# A minibinder against proline–tRNA ligase

We began with a 64-residue minibinder that lay against its target with its first strand and its helix. The target was proline–tRNA ligase from Bacillota, possibly just one domain of the enzyme.

Target sequence: MKGVPVRLEVGPKDIENNQVVLARRDTGEKKIVSMDNLEAEVASLIADIQRNLLDKAANRRDEKTYSATDMETFEKELNETPGFVKAMWCGDRACEDAIKEKTGATSRCIPFEQEHISDICVCCGKKAKHMVYWGRAY

Starting design: GLVFNPYIISPHLLYVEVYLRLDEDVPADDPSNLVFIGRFYVRISNLRRLVRRVRMYVRRYLNQ

Predicted complex (target, then binder):
Amino acid sequence: MKGVPVRLEVGPKDIENNQVVLARRDTGEKKIVSMDNLEAEVASLIADIQRNLLDKAANRRDEKTYSATDMETFEKELNETPGFVKAMWCGDRACEDAIKEKTGATSRCIPFEQEHISDICVCCGKKAKHMVYWGRAY
Amino acid sequence: GLVFNPYIISPHLLYVEVYLRLDEDVPADDPSNLVFIGRFYVRISNLRRLVRRVRMYVRRYLNQ
Repeated sequence: MKGVPVRLEVGPKDIENNQVVLARRDTGEKKIVSMDNLEAEVASLIADIQRNLLDKAANRRDEKTYSATDMETFEKELNETPGFVKAMWCGDRACEDAIKEKTGATSRCIPFEQEHISDICVCCGKKAKHMVYWGRAY
Repeated sequence: GLVFNPYIISPHLLYVEVYLRLDEDVPADDPSNLVFIGRFYVRISNLRRLVRRVRMYVRRYLNQ
């Protein structure tokens, strides 16, 4: 799920103190959570993010659908929308890094209900593992 | 320290990229300060187990 800008930080003493730091990558805000609550906290964030994505998609049912199977189309569509472009990804960080370097876009969300756009990664052409919503960082 | 970047595949499944943080005084989101450790598909119910296992691995084999 690339649309969830959450980072878990585990410092040298955090395991001993039964805690983990949850950091929002988009805002930099941090929250200390108990290891006992970690999975519930993460599940709650997942639900919130997926609900927001579905709400956004529902509000766009009259708008042009943005999807791409190659980098040329992908970059063109990113220039046409302030929102997201759907594209397949092989799961390799090298491709995520290359997409950011070339277009400025990062993964924003991997939706729970996957749509098959293409058999191949938009970046490298190898077998795709995920359909991802890509967008430029705010 | 350790940095885990979870990615949501389904309501029950995460794809997690894990990094070693080289200098604790450098921000955890600075990519020049992170060394990639691995990628893991993990059920959300096993996220604590993943965190503990990676911490043990890094302590034992990579200098923690």

Every structure and every change in binding here was computed, and none was measured.

On the binder's first strand, L2 and F4 made backbone hydrogen bonds with target V10 and L8, respectively. The F4 ring rested on both of those residues, and binder P6 sat against target V6 and L8. On the binder's helix, L47 met target L8, L38 and V42, while R48 formed a salt bridge with target E39.

## The binder's strands and the start of its helix

We opened with R39S, on the binder's third strand. With this substitution, the binder was predicted to bind more tightly, and it became the working design. The arginine had only grazed target R93, and serine made no lasting contact, but the pose shifted. Binder L47 now met target A43, L50 met target V42, and V51 met target L38, while some earlier packing was lost. The benefit may have come from this reseating of the helix.

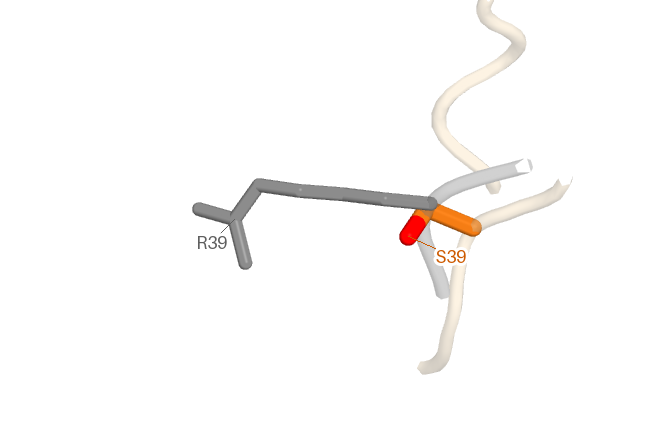
R39S, with the old side chain gray and the new one orange; target residues, blue in these close-ups, are too distant to appear here. Dashes in these pictures mark polar contacts in a single prediction; only those that persist from model to model count as bonds in the text.

Next came F4L, on the first strand. Taken alone, this variant was expected to bind far less tightly than the working design. Leucine kept the backbone bond and packing with target L8, but lost target V10, and the binder moved. The broad phenylalanine ring was probably needed to span both hydrophobic side chains.

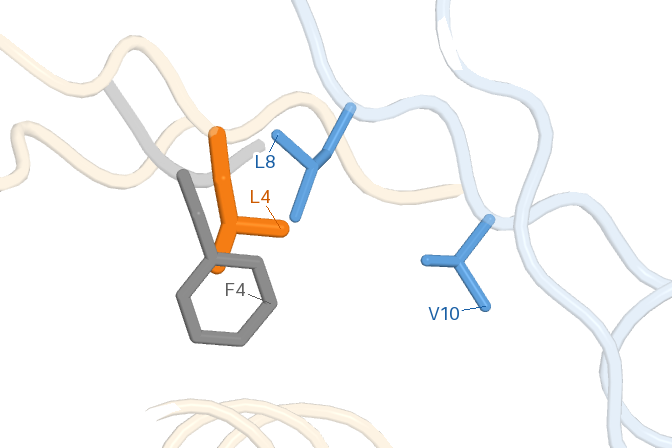
F4L beside target L8 and V10.

L47R put a charge near the start of the helix. Of the two, working design and variant, the better predicted binder was the working design. Leucine had covered target V42 and A43, whereas arginine reached only A43. A charged side chain seemed a poor match for that nonpolar patch.

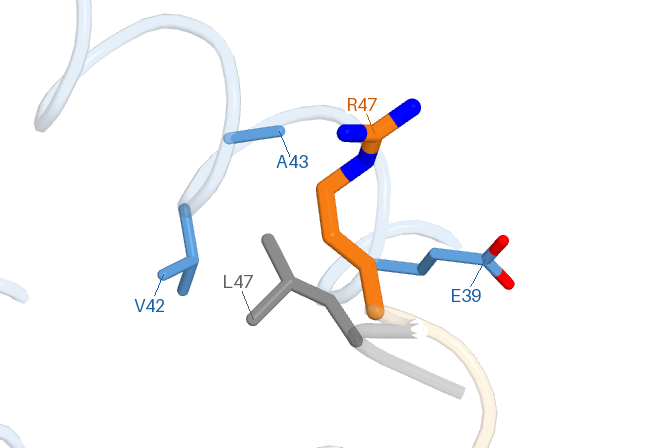
L47R with target E39, V42 and A43.

After F4A, back on the first strand, the computed affinity was far lower. The variant could not be placed reliably on the target, so we had no new contacts to interpret. Presumably a methyl group could not replace a ring lying across target L8 and V10.

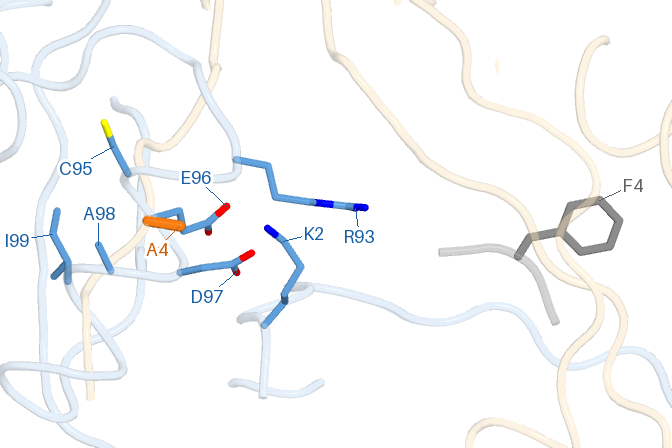
F4A in an overlay, with target residues including K2, R93 and E96.

## A binder loop and the far end of the helix

With E24Q, which removed a charge from a loop, the binder was modelled as binding far less tightly. Glutamate had rested against target P12. Glutamine instead touched target G11 and K13 and hydrogen-bonded to D14, in a different pose altogether. A new hydrogen bond did not guarantee a better interface, and the contacts left the move itself unexplained.

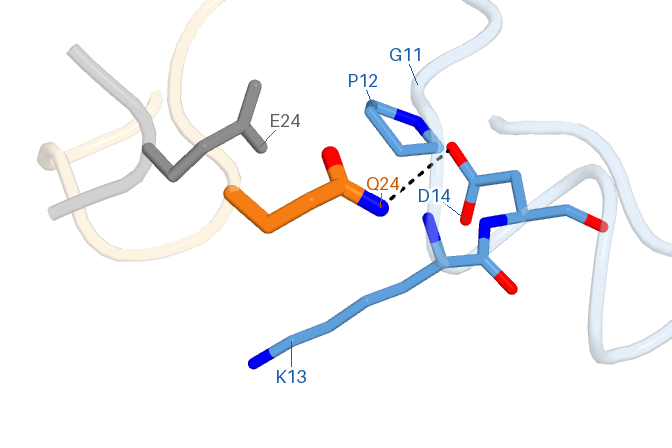
E24Q with target G11, P12, K13 and D14.

The following round made L62M, at the far end of the helix. On its own, it was predicted to weaken binding greatly. Leucine had leaned on target I15, but methionine found no steady partner, and the shifted binder also lost the contact between its L50 and target V42. Branched leucine may have held this end in place better than flexible methionine.

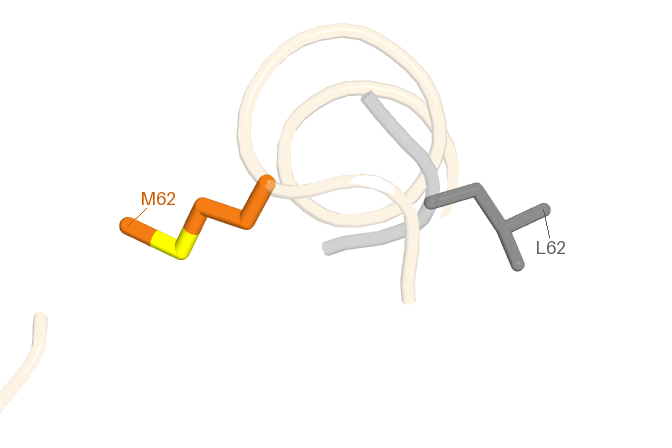
L62M, with no target residue near enough to draw.

## The first strand and the helix face

I8M lengthened a side chain on the first strand. Between this variant and the working design, neither emerged as the better predicted binder, so we kept isoleucine. It had only brushed target P5, I46 and I110, and methionine likewise skimmed I46 and the target's first few residues. One loose fit had apparently replaced another.

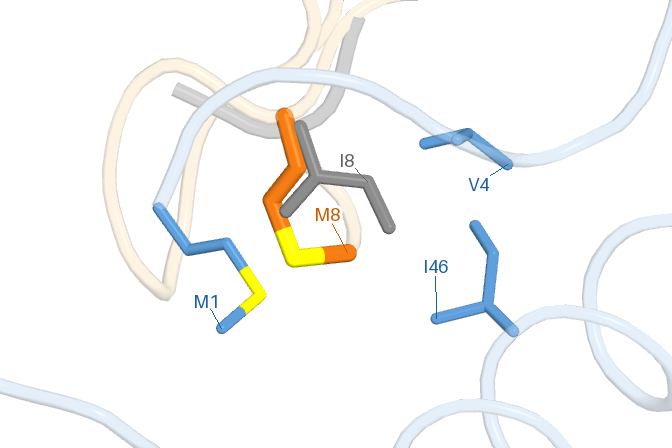
I8M with target M1, V4 and I46.

After F4Y, which added a hydroxyl to the ring, the predicted affinity was much lower. No dependable pose emerged. Phenylalanine had lain on target L8 and V10, and that hydrophobic surface may have offered the hydroxyl neither room nor a hydrogen-bond partner.

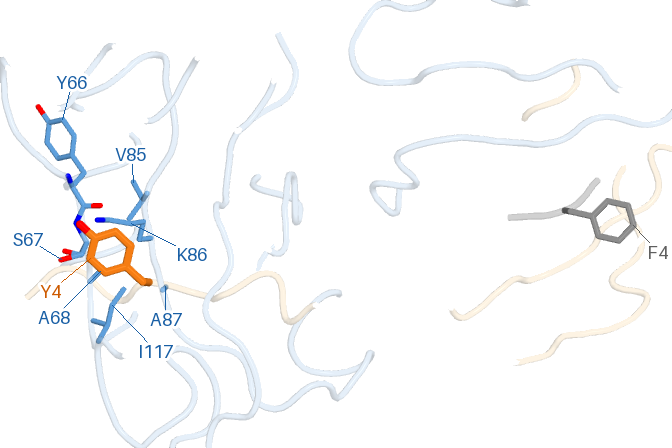
F4Y in an overlay, with target residues including Y66, V85 and I117.

With L47N, on the helix, the binder was expected to hold the target less tightly. Asparagine touched target E39 and hydrogen-bonded to its backbone, but gave up leucine's packing on target V42 and A43. Together with the arginine result, this suggested that the position's value lay in nonpolar contact.

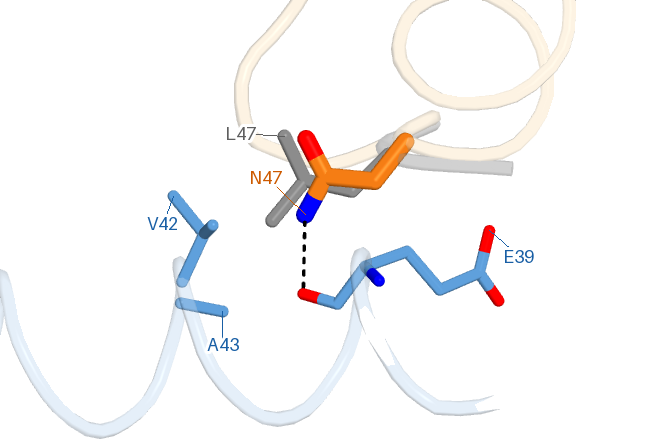
L47N with target E39, V42 and A43.

Y7E brought an acid into the first strand. By itself, it gave far weaker modelled binding than the working design. Tyrosine had lain against target K2 and V4, while glutamate scarcely reached K2 and G3, and the pose moved. The nearby lysine supplied no salt bridge, so aromatic packing seemed to have been traded for very little.

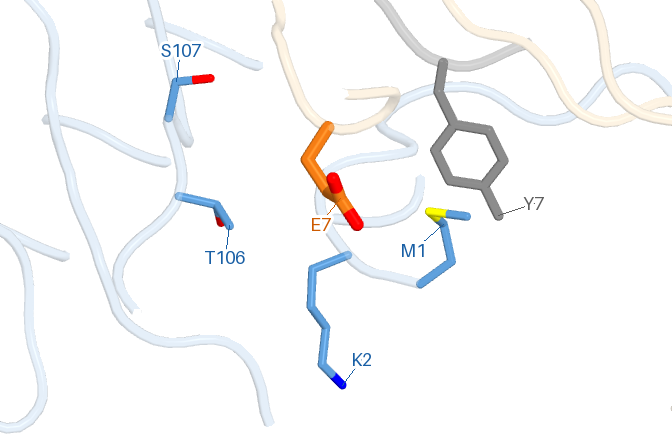
Y7E with target M1, K2, T106 and S107.

Further along that strand came I9Y. Of the two designs, the working design was by far the better predicted binder. Isoleucine had made a backbone hydrogen bond to target H130; tyrosine instead pressed against target V4, P5 and L53. The binder shifted, its N5 and P6 losing target V4 and V6. Accommodating the larger ring may have disturbed the rest of the strand.

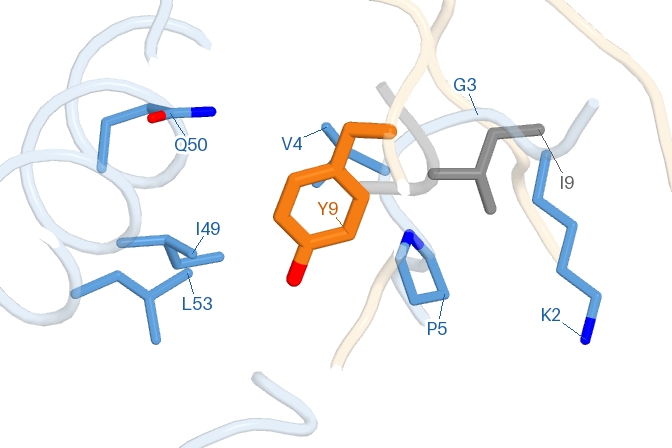
I9Y amid target residues including V4, P5 and L53.

After I8G, one position back, the computed affinity fell steeply. The variant had no trustworthy pose, which isoleucine's light contacts hardly explained. Glycine makes a backbone more flexible, so the damage may have been to the strand itself.

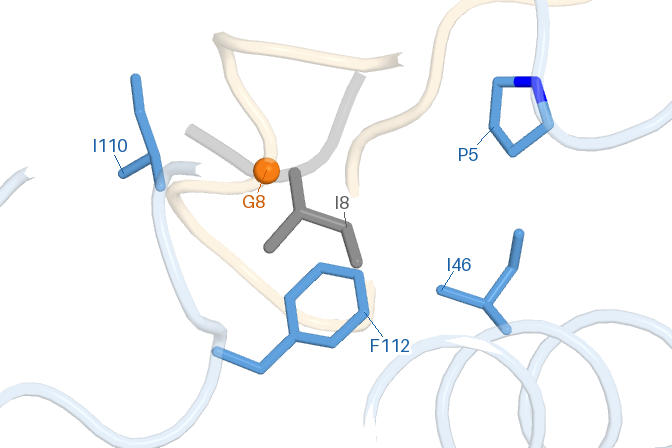
I8G with target P5, I46, I110 and F112.

With R55Y, midway along the helix, the binder was predicted to bind much more weakly. Arginine had lain along target M35 and formed a salt bridge with D36. Tyrosine went to target P12 and I15 in a shifted pose. Arginine probably suited this spot by offering both a hydrocarbon stem for the methionine and a positive tip for the aspartate.

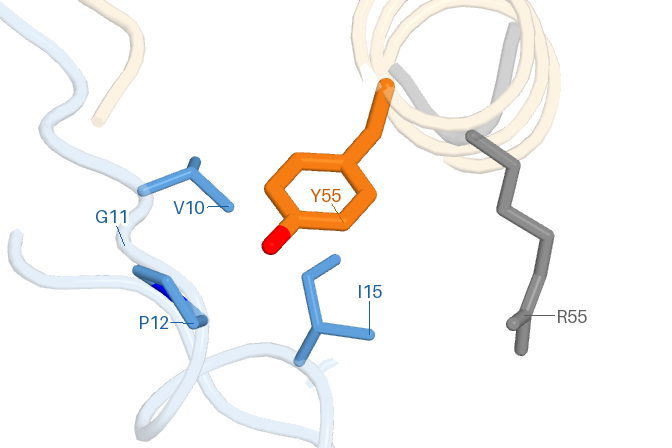
R55Y with target V10, G11, P12 and I15.

## Along the paired strands

N5M replaced a polar side chain on the first strand. Taken alone, the variant was expected to bind about as tightly as the working design, and it was not kept. Packing moved from target V4 to target R7, apparently an even exchange.

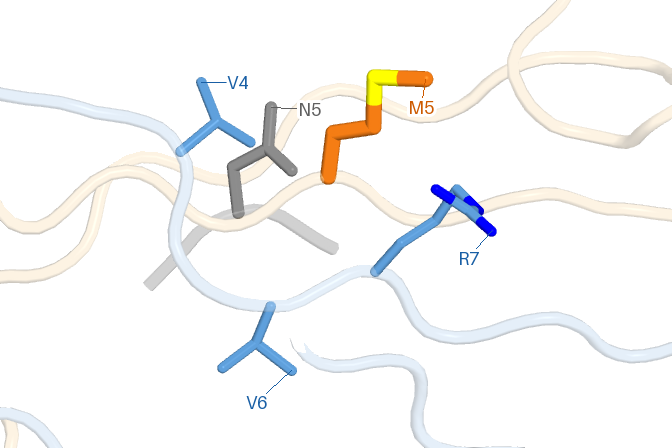
N5M with target V4, V6 and R7.

L2V shortened a side chain at the start of that strand. Of the pair, the working design was the stronger predicted binder by a wide margin. The backbone hydrogen bond with target V10 disappeared, and as the pose shifted, binder N5 and Y7 both left target V4. Valine usually suits strands, yet here it seemed to loosen the pairing, for reasons the contacts did not reveal.

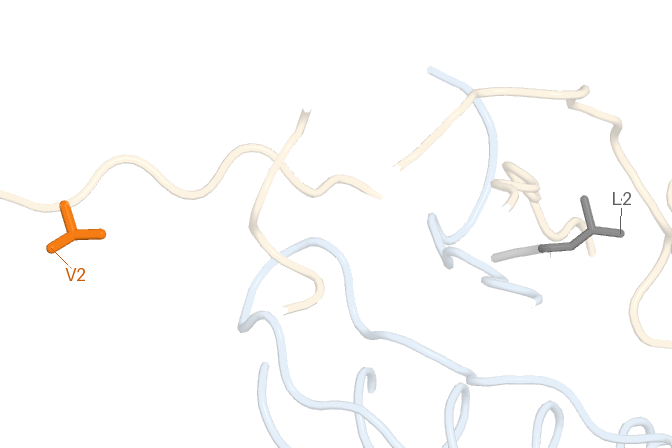
L2V, with no target residue within drawing distance.

After P6L, in the middle of the strand, the predicted affinity was higher, and this variant, still carrying R39S, became the working design. Leucine preserved the packing on target V6 and L8 and added a backbone hydrogen bond with V6. Proline lacks an amide hydrogen, so replacing it plausibly let the strands pair further. Binder I44 and L47 also gained target I46, and binder V54 gained target L38.

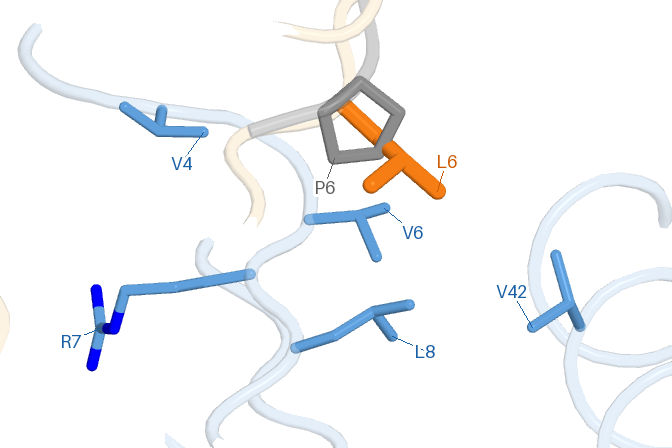
P6L with target V4, V6, R7, L8 and V42.

## Around target I15 and I46

With L62V, at the helix's far end, the binder was modelled as binding less tightly than the new working design. Valine lost leucine's contact with target I15, and binder L47 came away from target A43 and I46. Since methionine had also lost I15, leucine's particular reach and shape seemed to matter beyond hydrophobicity.

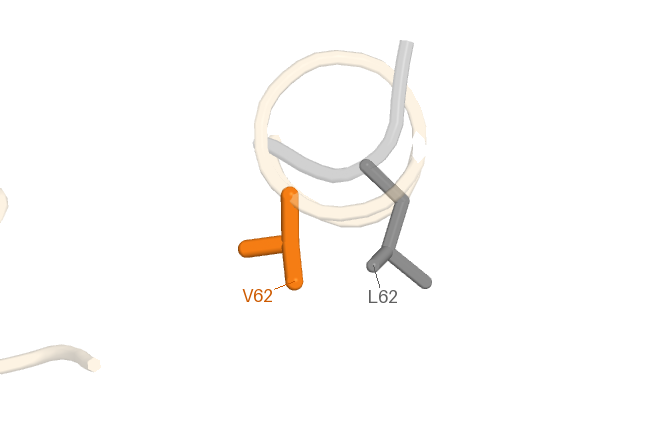
L62V, with no target residue close enough to show.

One turn earlier, V58I added a methyl group. On its own, it left predicted binding about the same, and valine stayed. Isoleucine retained target I15 and also reached V10, but binder V54 lost target L38, perhaps cancelling the gain.

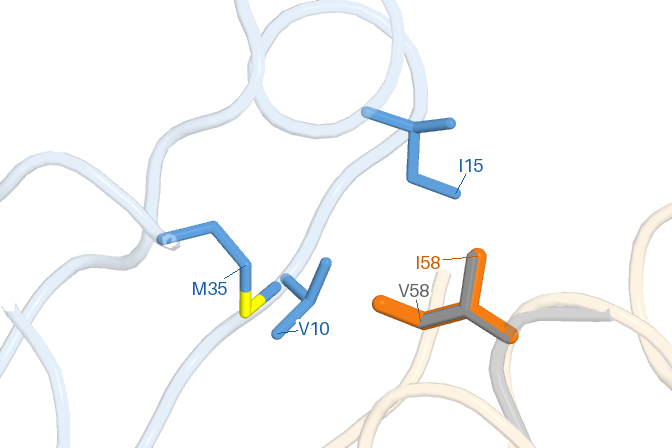
V58I with target V10, I15 and M35.

I8T put a small polar residue on the first strand. Neither it nor the working design stood out as the better predicted binder, so isoleucine remained. Threonine gave up target I46 and merely grazed I110, while binder P11 picked up target I110, F112 and Q114. Those contacts, and threonine's strand-friendly branching, may have compensated.

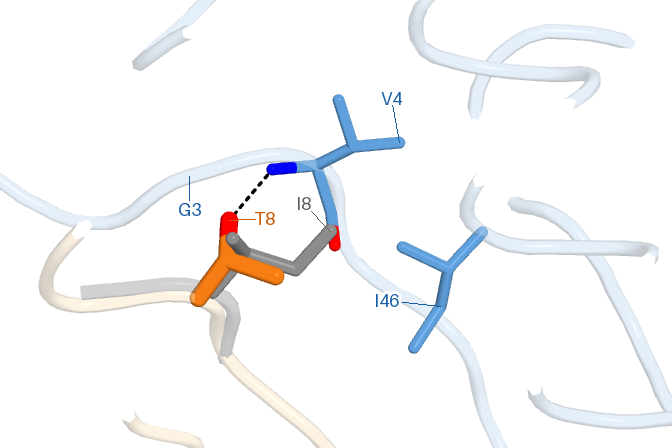
I8T with target G3, V4 and I46.

## The whole interface

The best design overall carried R39S and P6L. It had a confidently modelled interface and was predicted to bind far better than the starting design.

Final design: GLVFNLYIISPHLLYVEVYLRLDEDVPADDPSNLVFIGSFYVRISNLRRLVRRVRMYVRRYLNQ

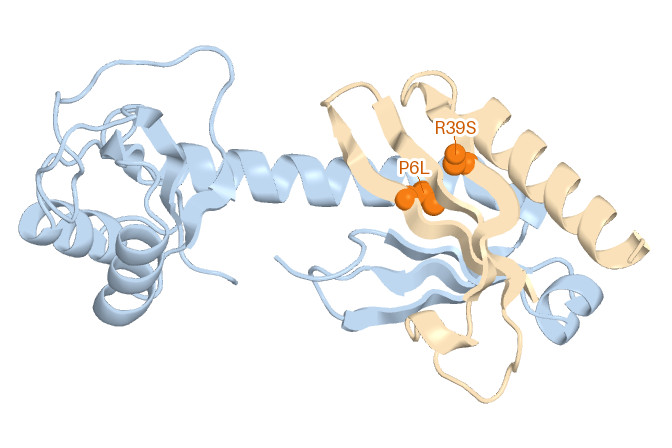
The final complex, target pale blue and binder pale orange, with the side chains from R39S and P6L as orange spheres.

So what did this target want? The predictions favored a binder strand whose L2, F4 and L6 paired with the backbone of target V10, L8 and V6. Phenylalanine at binder position 4 beat every alternative tried, as did leucine at 2 and 6, tyrosine at 7 and isoleucine at 9. Positions 5 and 8 were more forgiving, short of glycine at 8.

On the helix, they favored leucine at 47 against target V42, A43 and I46, arginine at 55 against target M35 and D36, and leucine at 62 against target I15. Elsewhere in the binder, they preferred serine at 39 and glutamate at 24, possibly through effects on the pose. They argued against proline in the middle of the pairing strand, against polar groups at binder positions 4 and 47, and against giving up hydrophobic packing for an isolated hydrogen bond.